Target, a bacterial 3-dehydroquinate dehydratase: MTKKILIINGPNLEMLGKRDKSKYGDFSLDNLMTMLSDEASKLGCEVEFFQNNIEGEIINKINSLDDSYDGIIINPGGLTHTSVSLHDSLEIKQFPKIEVHISNIYSREEFRHKSIIVHACTSSVVGMGSSGYLYALRHIVSL

Starting minibinder, 64 residues: GYRLVRIELDEEERLIRVRVKDVDVDDDEVAIIDHFLDEDGRAPLAVPTEDGDDFRTVKASELQ

Predicted starting complex, target first:
């Protein structure tokens, strides 16, 4: 069966390509989506993309997923450090979830060192740039 | 590409931490991949391939 993976980018990730390039690289959200679509084709899986700055819309999207979905890859943006509600939405879903951060959040401000989200996930990837999403996709389809 | 630096068990957090280095970046920063253990104390791990251009999932026992 072809696996279907939802890839979520949270608040401010629509601004990729316009942020600090030393931390995030010089790529756009569109570039990321193209790269991941190409990889999904090679892996024989399906990917769906969702980006939103509004916590409740991300929660609504996650809660709406039916049995046709096989996993979530999520970069929660700043919600990583604040959102118990997002954590709870992810925890309800039984399929694998992988958290991704483009920058190494452990080398940044102290308030970024703790993820509330990761405890609802099977793994997390930090500081691999856009390659972290490729890793997450390859890993989640292998599970 | 990425090269494996270290694999470590964090018993308190019940995870296996894989540290990798981007060989194309001229700094000392290391990327971190955490794999949480299931109830049986196991986790599939993702490690860089030998050439560093890809990742593959392996069991921890296969890395001995």
């Amino acid at each position: 069966m072809t696996k279907k993976i939802l890839i979520i980018n949270g608040p401010n990730l629509e601004m990729l390509g316009k942020r600090d390039k030393s931390k995030y690289g010089d790529f756009s959200l569109d570039n990321l989506m193209t790269m991941l679509s190409d990889e999904a084709s090679k892996l024989g899986c399906e990917v769906e993309f969702f980006q939103n700055n509004i916590e409740g819309e991300i929660i609504n999207k996650i809660n709406s997923l039916d049995d046709s979905y096989d996993g979530i890859i999520i970069n929660p943006g700043g919600l990583t450090h604040t959102s118990v509600s997002l954590h709870d939405s992810l925890e309800i879903k039984q399929f694998p979830k992988i958290e991704v951060h483009i920058s190494n959040i452990y080398s940044r401000e102290e308030f970024r060192h703790k993820s509330i989200i990761v405890h609802a996930c099977t793994s997390s990837v930090v500081g691999m740039g856009s390659s972290g999403y490729l890793y997450a996709l390859r890993h989640i389809v292998s599970l | 590409g990425y090269r494996l630096v270290r694999i470590e068990l964090d018993e308190e957090e019940r995870l296996i931490r894989v540290r990798v280095k981007d060989v194309d970046v001229d700094d000392d920063e290391v990327a971190i991949i955490d794999h949480f253990l299931d109830e049986d104390g196991r986790a599939p791990l993702a490690v860089p391939t030998e050439d560093g251009d890809d990742f593959r999932t392996v069991k921890a026992s296969e890395l001995q």

The site combined an exposed target strand, Ser123 to Val126, with the Met128 loop and a helix bearing Ser131, Tyr135, Arg138, His139 and Ser142. The binder's third strand lay alongside the target strand, its Ile32, Asp34 and Phe36 making backbone hydrogen bonds with target Val126, Ser124 and Thr122, respectively.

Every structure and binding outcome here came from computation, not experiment. Each candidate was compared with the parent sequence, meaning the best design up to that point, and every replacement was in the binder.

## Candidate 1: position 44

Once p.Pro44Gln was made, the predicted interaction with the target was weakened. In the binder's fourth strand, Pro44 had rested against target Leu143. The glutamine variant could not be placed reliably, so its contacts offered no explanation, and proline stayed.

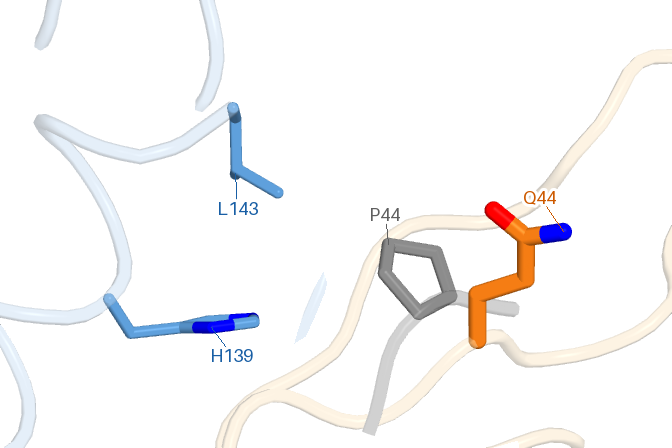
Close-up of p.Pro44Gln laid onto the parent's pose, with the old side chain gray, the new one orange, and target His139 and Leu143 blue. These views use one predicted model apiece and draw its polar contacts as dashes; the description keeps to bonds found in a majority of the models.

## Candidate 2: position 34

Carrying p.Asp34Tyr, the binder formed a weaker modelled interaction than the parent sequence did. Binder Asp34 had paired with target Ser124 through the backbone, and the variant had no dependable pose. Tyrosine offers the same backbone groups, so its bulk or the loss of charge may have been responsible.

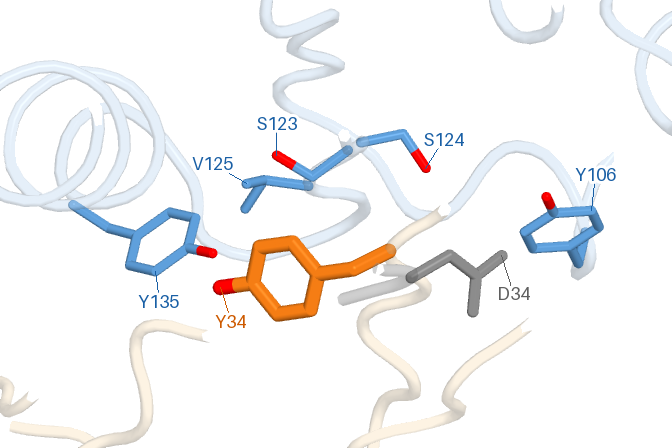
The p.Asp34Tyr variant laid onto the parent's pose, with target Tyr106, Ser124 and Tyr135.

## Candidate 3: position 36

With p.Phe36Gln, the binder was predicted to bind less readily. Binder Phe36 had covered target Val118 while its backbone bonded to target Thr122. No trustworthy placement emerged for the variant, but a polar amide was plausibly a poor substitute for a hydrophobic ring against valine.

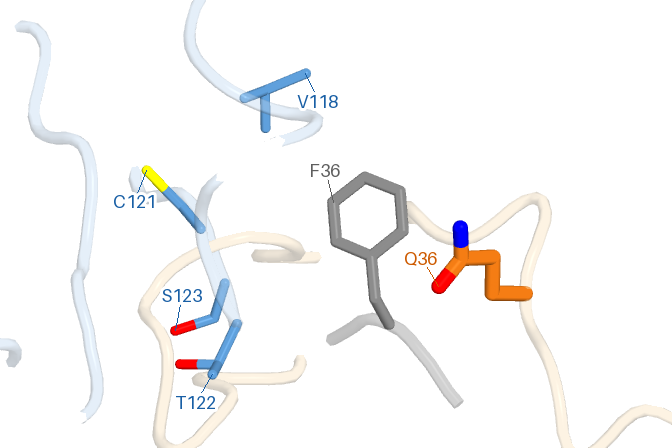
The p.Phe36Gln variant laid onto the parent's pose, with target Val118, Cys121, Thr122 and Ser123.

## Candidate 4: positions 2 and 53

Carrying p.Tyr2Trp and p.Asp53Leu, the binder was expected to attach far more firmly. In its first strand, Tyr2 had touched target Met128 and Ser131 and hydrogen-bonded to the Met128 backbone. Tryptophan kept both neighbours and bonded to Ser131 instead. In the binder's fifth strand, Asp53 had only grazed target Arg138, whereas leucine settled against both that residue and target Tyr135.

Nearby, the backbone of binder Ala46 gained a hydrogen bond to target Tyr135, and binder Asp54 lost its salt bridge to target Arg138. Binder Phe55 shifted from target Met128 and Tyr135 to Arg138 and Ser142. Added nonpolar surface probably helped, although neither replacement could be credited alone. Both entered the parent sequence.

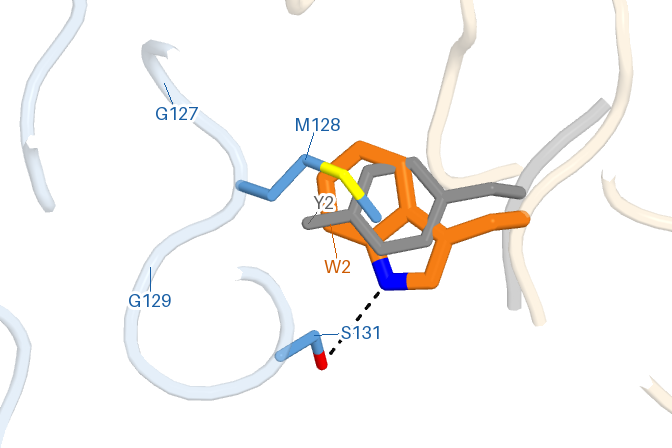
Close-up of p.Tyr2Trp with target Gly127, Met128, Gly129 and Ser131.

## Candidate 5: position 31

Once p.Ala31Trp was made, the computed interaction was severely undermined. Binder Ala31 had fitted its methyl group against target Gly127 and Met128, next to the paired strands. The variant's binding mode was uncertain, possibly because there was no room for an indole ring.

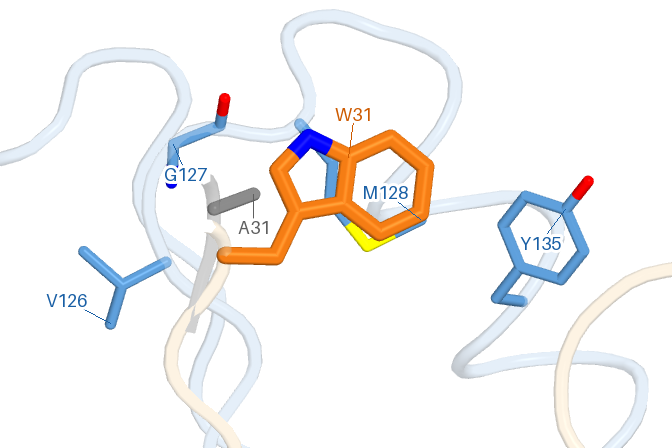
Close-up of p.Ala31Trp with target Val126, Gly127, Met128 and Tyr135.

## Candidate 6: position 55

Carrying p.Phe55His, the binder formed a stronger predicted interaction than the parent sequence did. Binder Phe55 had leaned on target Arg138, His139 and Ser142. Histidine kept only the Ser142 contact but added a hydrogen bond to it, suggesting that a polar ring suited this end of the helix. The replacement was carried forward.

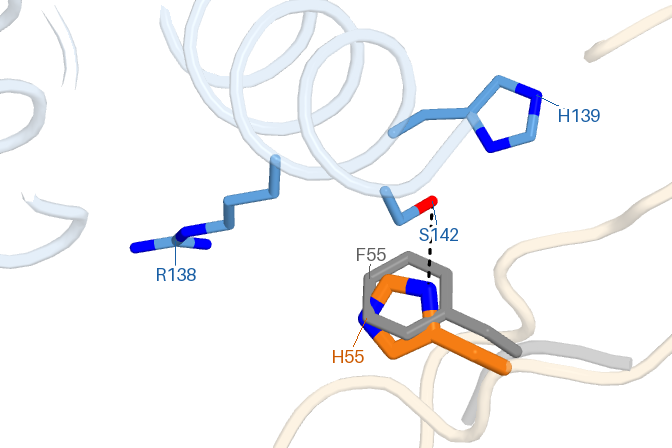
Close-up of p.Phe55His with target Arg138, His139 and Ser142.

## Candidate 7: position 2

With p.Trp2Ile, the binder was predicted to bind much less readily. Binder Trp2 had spanned target Met128 and Ser131, hydrogen-bonding to the latter, and the variant could not be positioned with confidence. Isoleucine is also hydrophobic, but lacks the reach, flat face and side-chain donor that may have mattered here.

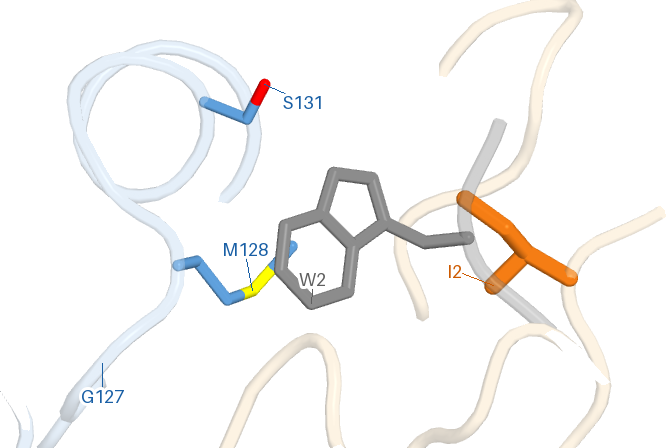
The p.Trp2Ile variant laid onto the parent's pose, with target Gly127, Met128 and Ser131.

## Candidate 8: positions 35 and 53

Carrying p.His35Phe and p.Leu53Arg, the binder was expected to attach less firmly. Binder His35 had hydrogen-bonded to target Ser123 and Tyr135. Phenylalanine touched target Ser123 and His139, but its ring could make neither bond. Binder Arg53 lost leucine's hold on target Tyr135 and Arg138, and binder His55 let go of target Ser142. The cost could not be divided between the two replacements.

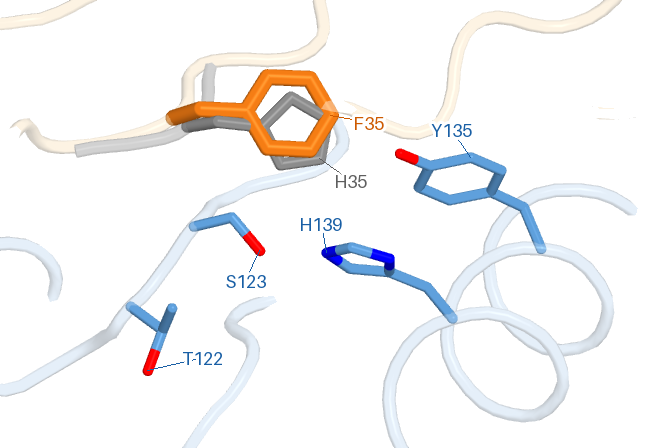
Close-up of p.His35Phe with target Thr122, Ser123, Tyr135 and His139.

## Candidate 9: position 53

Once p.Leu53Lys was made, the modelled interaction was weakened. Like arginine, lysine found no lasting partner where leucine had met target Tyr135 and Arg138, and binder His55 again parted from target Ser142. This single replacement suggested that a flexible, positive side chain was a poor match beside the target's own positive Arg138.

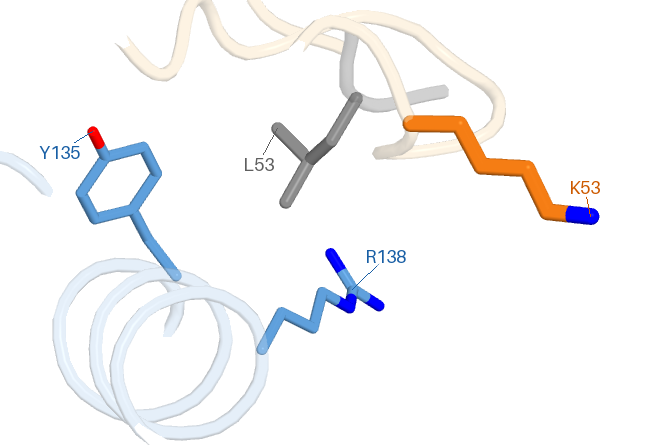
Close-up of p.Leu53Lys with target Tyr135 and Arg138.

## Candidate 10: position 2

With p.Trp2Val, the binder was predicted to bind far less readily. Valine kept none of tryptophan's contacts with target Met128 and Ser131. The losses spread: binder Val20 left target Met128, and binder His35 and His55 lost their hydrogen bonds to target Tyr135 and Ser142, respectively. The large ring apparently helped seat the wider interface.

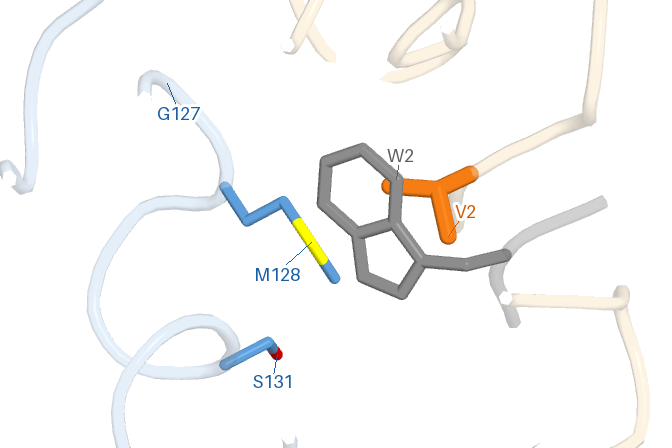
Close-up of p.Trp2Val with target Gly127, Met128 and Ser131.

## Candidate 11: positions 2 and 32

Carrying p.Trp2Met and p.Ile32Asn, the binder was expected to attach much less firmly. One replacement removed the ring lying on target Met128 and Ser131, and the other made a polar residue of the hydrophobic partner of target Tyr106. No reliable pose resulted, and either change, or both, could have been responsible.

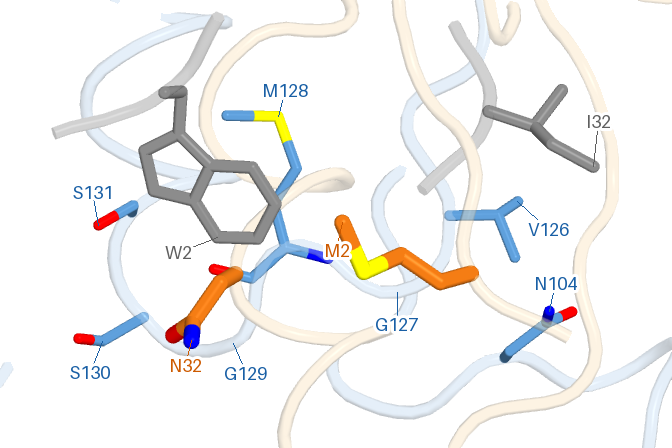
The p.Trp2Met and p.Ile32Asn variant laid onto the parent's pose, with target Asn104, Val126, Met128 and Ser131.

## Candidate 12: positions 31 and 55

Once p.Ala31Phe and p.His55Asn were made, the predicted interaction was greatly weakened. Binder Asn55 kept the hydrogen bond to target Ser142 and added one to target His139. Binder Phe31 touched target Met128 but lost alanine's contact with target Gly127.

Binder Trp2 gained contacts with target Leu134, Tyr135 and Arg138, yet binder Val20 and Ile33 left target Met128, and binder His35 lost its bond to target Tyr135. Crowding at position 31 would fit the earlier tryptophan result there, although this pair did not isolate it.

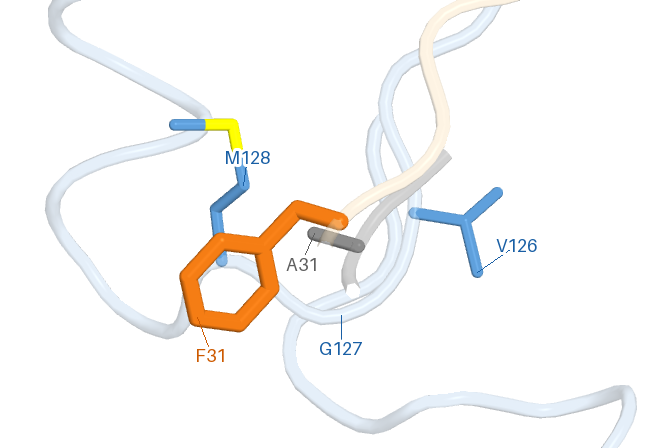
Close-up of p.Ala31Phe with target Val126, Gly127 and Met128.

## Candidate 13: position 45

Carrying p.Leu45Tyr, the binder formed a far weaker computed interaction than the parent sequence did. Leu45, in the binder's fourth strand, had merely brushed target His139, and the variant's placement was unresolved. So light a contact did not explain so large a loss.

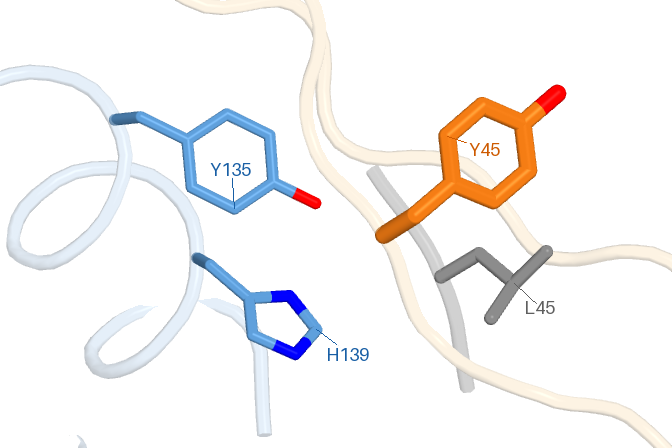
The p.Leu45Tyr variant laid onto the parent's pose, with target Tyr135 and His139.

## Candidate 14: position 44

With p.Pro44Glu, the binder was predicted to bind much less readily. Glutamate gave up proline's contact with target Leu143. Binder Ile33 came away from target Val125 and Tyr135, and binder Trp2 from target Ser131, while binder Arg17 and Asp34 gained hydrogen bonds to target Tyr106. The binder seemed to have shifted at the expense of its central packing.

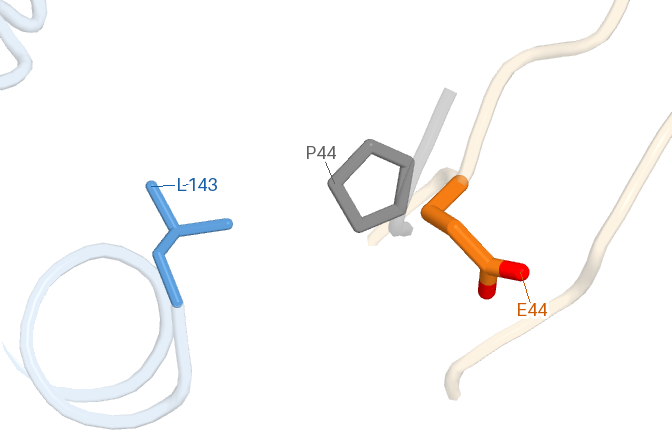
Close-up of p.Pro44Glu with target Leu143.

## Candidate 15: position 18

Carrying p.Val18Leu, the binder was expected to attach more firmly. Val18, in its second strand, had made no consistent contact with the target, and the longer leucine only just reached target Tyr135. That hardly explained the gain, which may have come from packing within the binder. Leu18 joined the parent sequence.

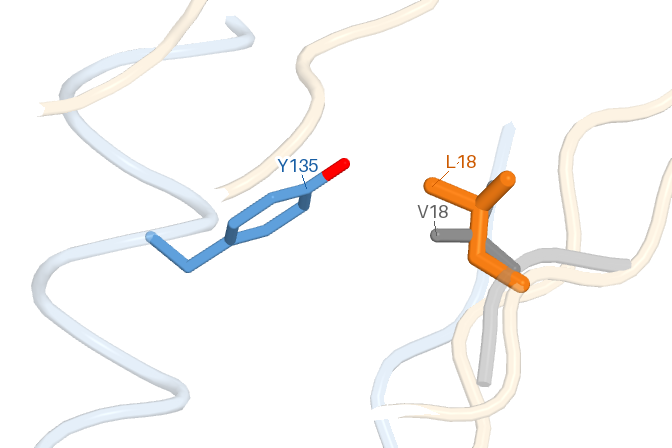
Close-up of p.Val18Leu with target Tyr135.

## Candidate 16: position 44

Once p.Pro44Glu was made in this new parent sequence, the predicted interaction was roughly preserved. Like proline, glutamate touched target Leu143 and bonded through its backbone to target His139, although binder His35 lost its own bond to that histidine. The parent differed from that of candidate 14 only at position 18, so the cost of glutamate appeared to depend on its background. With no gain, proline stayed.

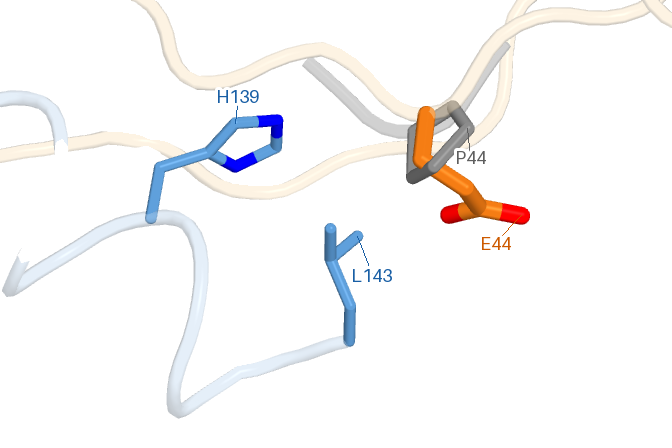
Close-up of p.Pro44Glu with target His139 and Leu143.

## The resulting design

Candidate 15 ranked best, with predicted binding far better than that of the start. It carried p.Tyr2Trp, p.Val18Leu, p.Asp53Leu and p.Phe55His, and its interface was modelled with confidence.

Final sequence: GWRLVRIELDEEERLIRLRVKDVDVDDDEVAIIDHFLDEDGRAPLAVPTEDGLDHRTVKASELQ

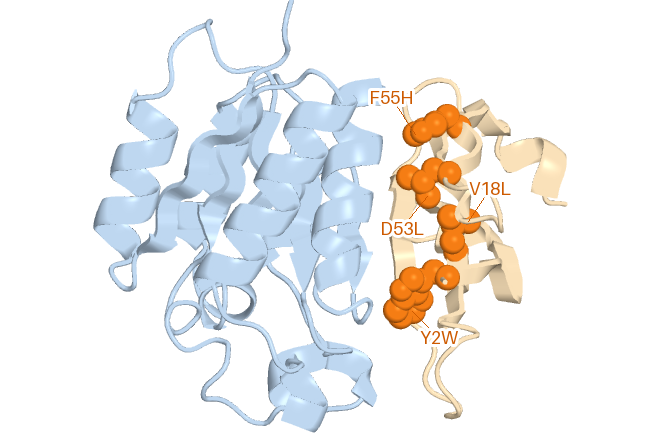
The whole final complex, with the target pale blue, the binder pale orange, and side chains that differ from the start as orange spheres.

## What this target wanted

The predictions favored a binder strand paired with the target's backbone through positions 32, 34 and 36. Along it, they favored small Ala31 against target Gly127 and Met128, aspartate over tyrosine at 34, and hydrophobic Phe36 on target Val118. The best design also kept Ile32 on target Tyr106, Ile33 among target Val125, Met128 and Tyr135, and His35 hydrogen-bonded to target Ser123, Tyr135 and His139, although none of these three was varied alone.

Around that strand, the preferred binder residues were a broad aromatic Trp2 over target Met128 and Ser131, nonpolar Leu53 against target Tyr135 and Arg138, hydrogen-bonding His55 at target Ser142, and leucine at 18. Proline was the safest choice at 44, where glutamate was tolerated only alongside Leu18. The predictions argued against bulky rings at binder position 31, smaller aliphatic side chains at 2, glutamine at 36 or 44, tyrosine at 45, and positive charge at 53.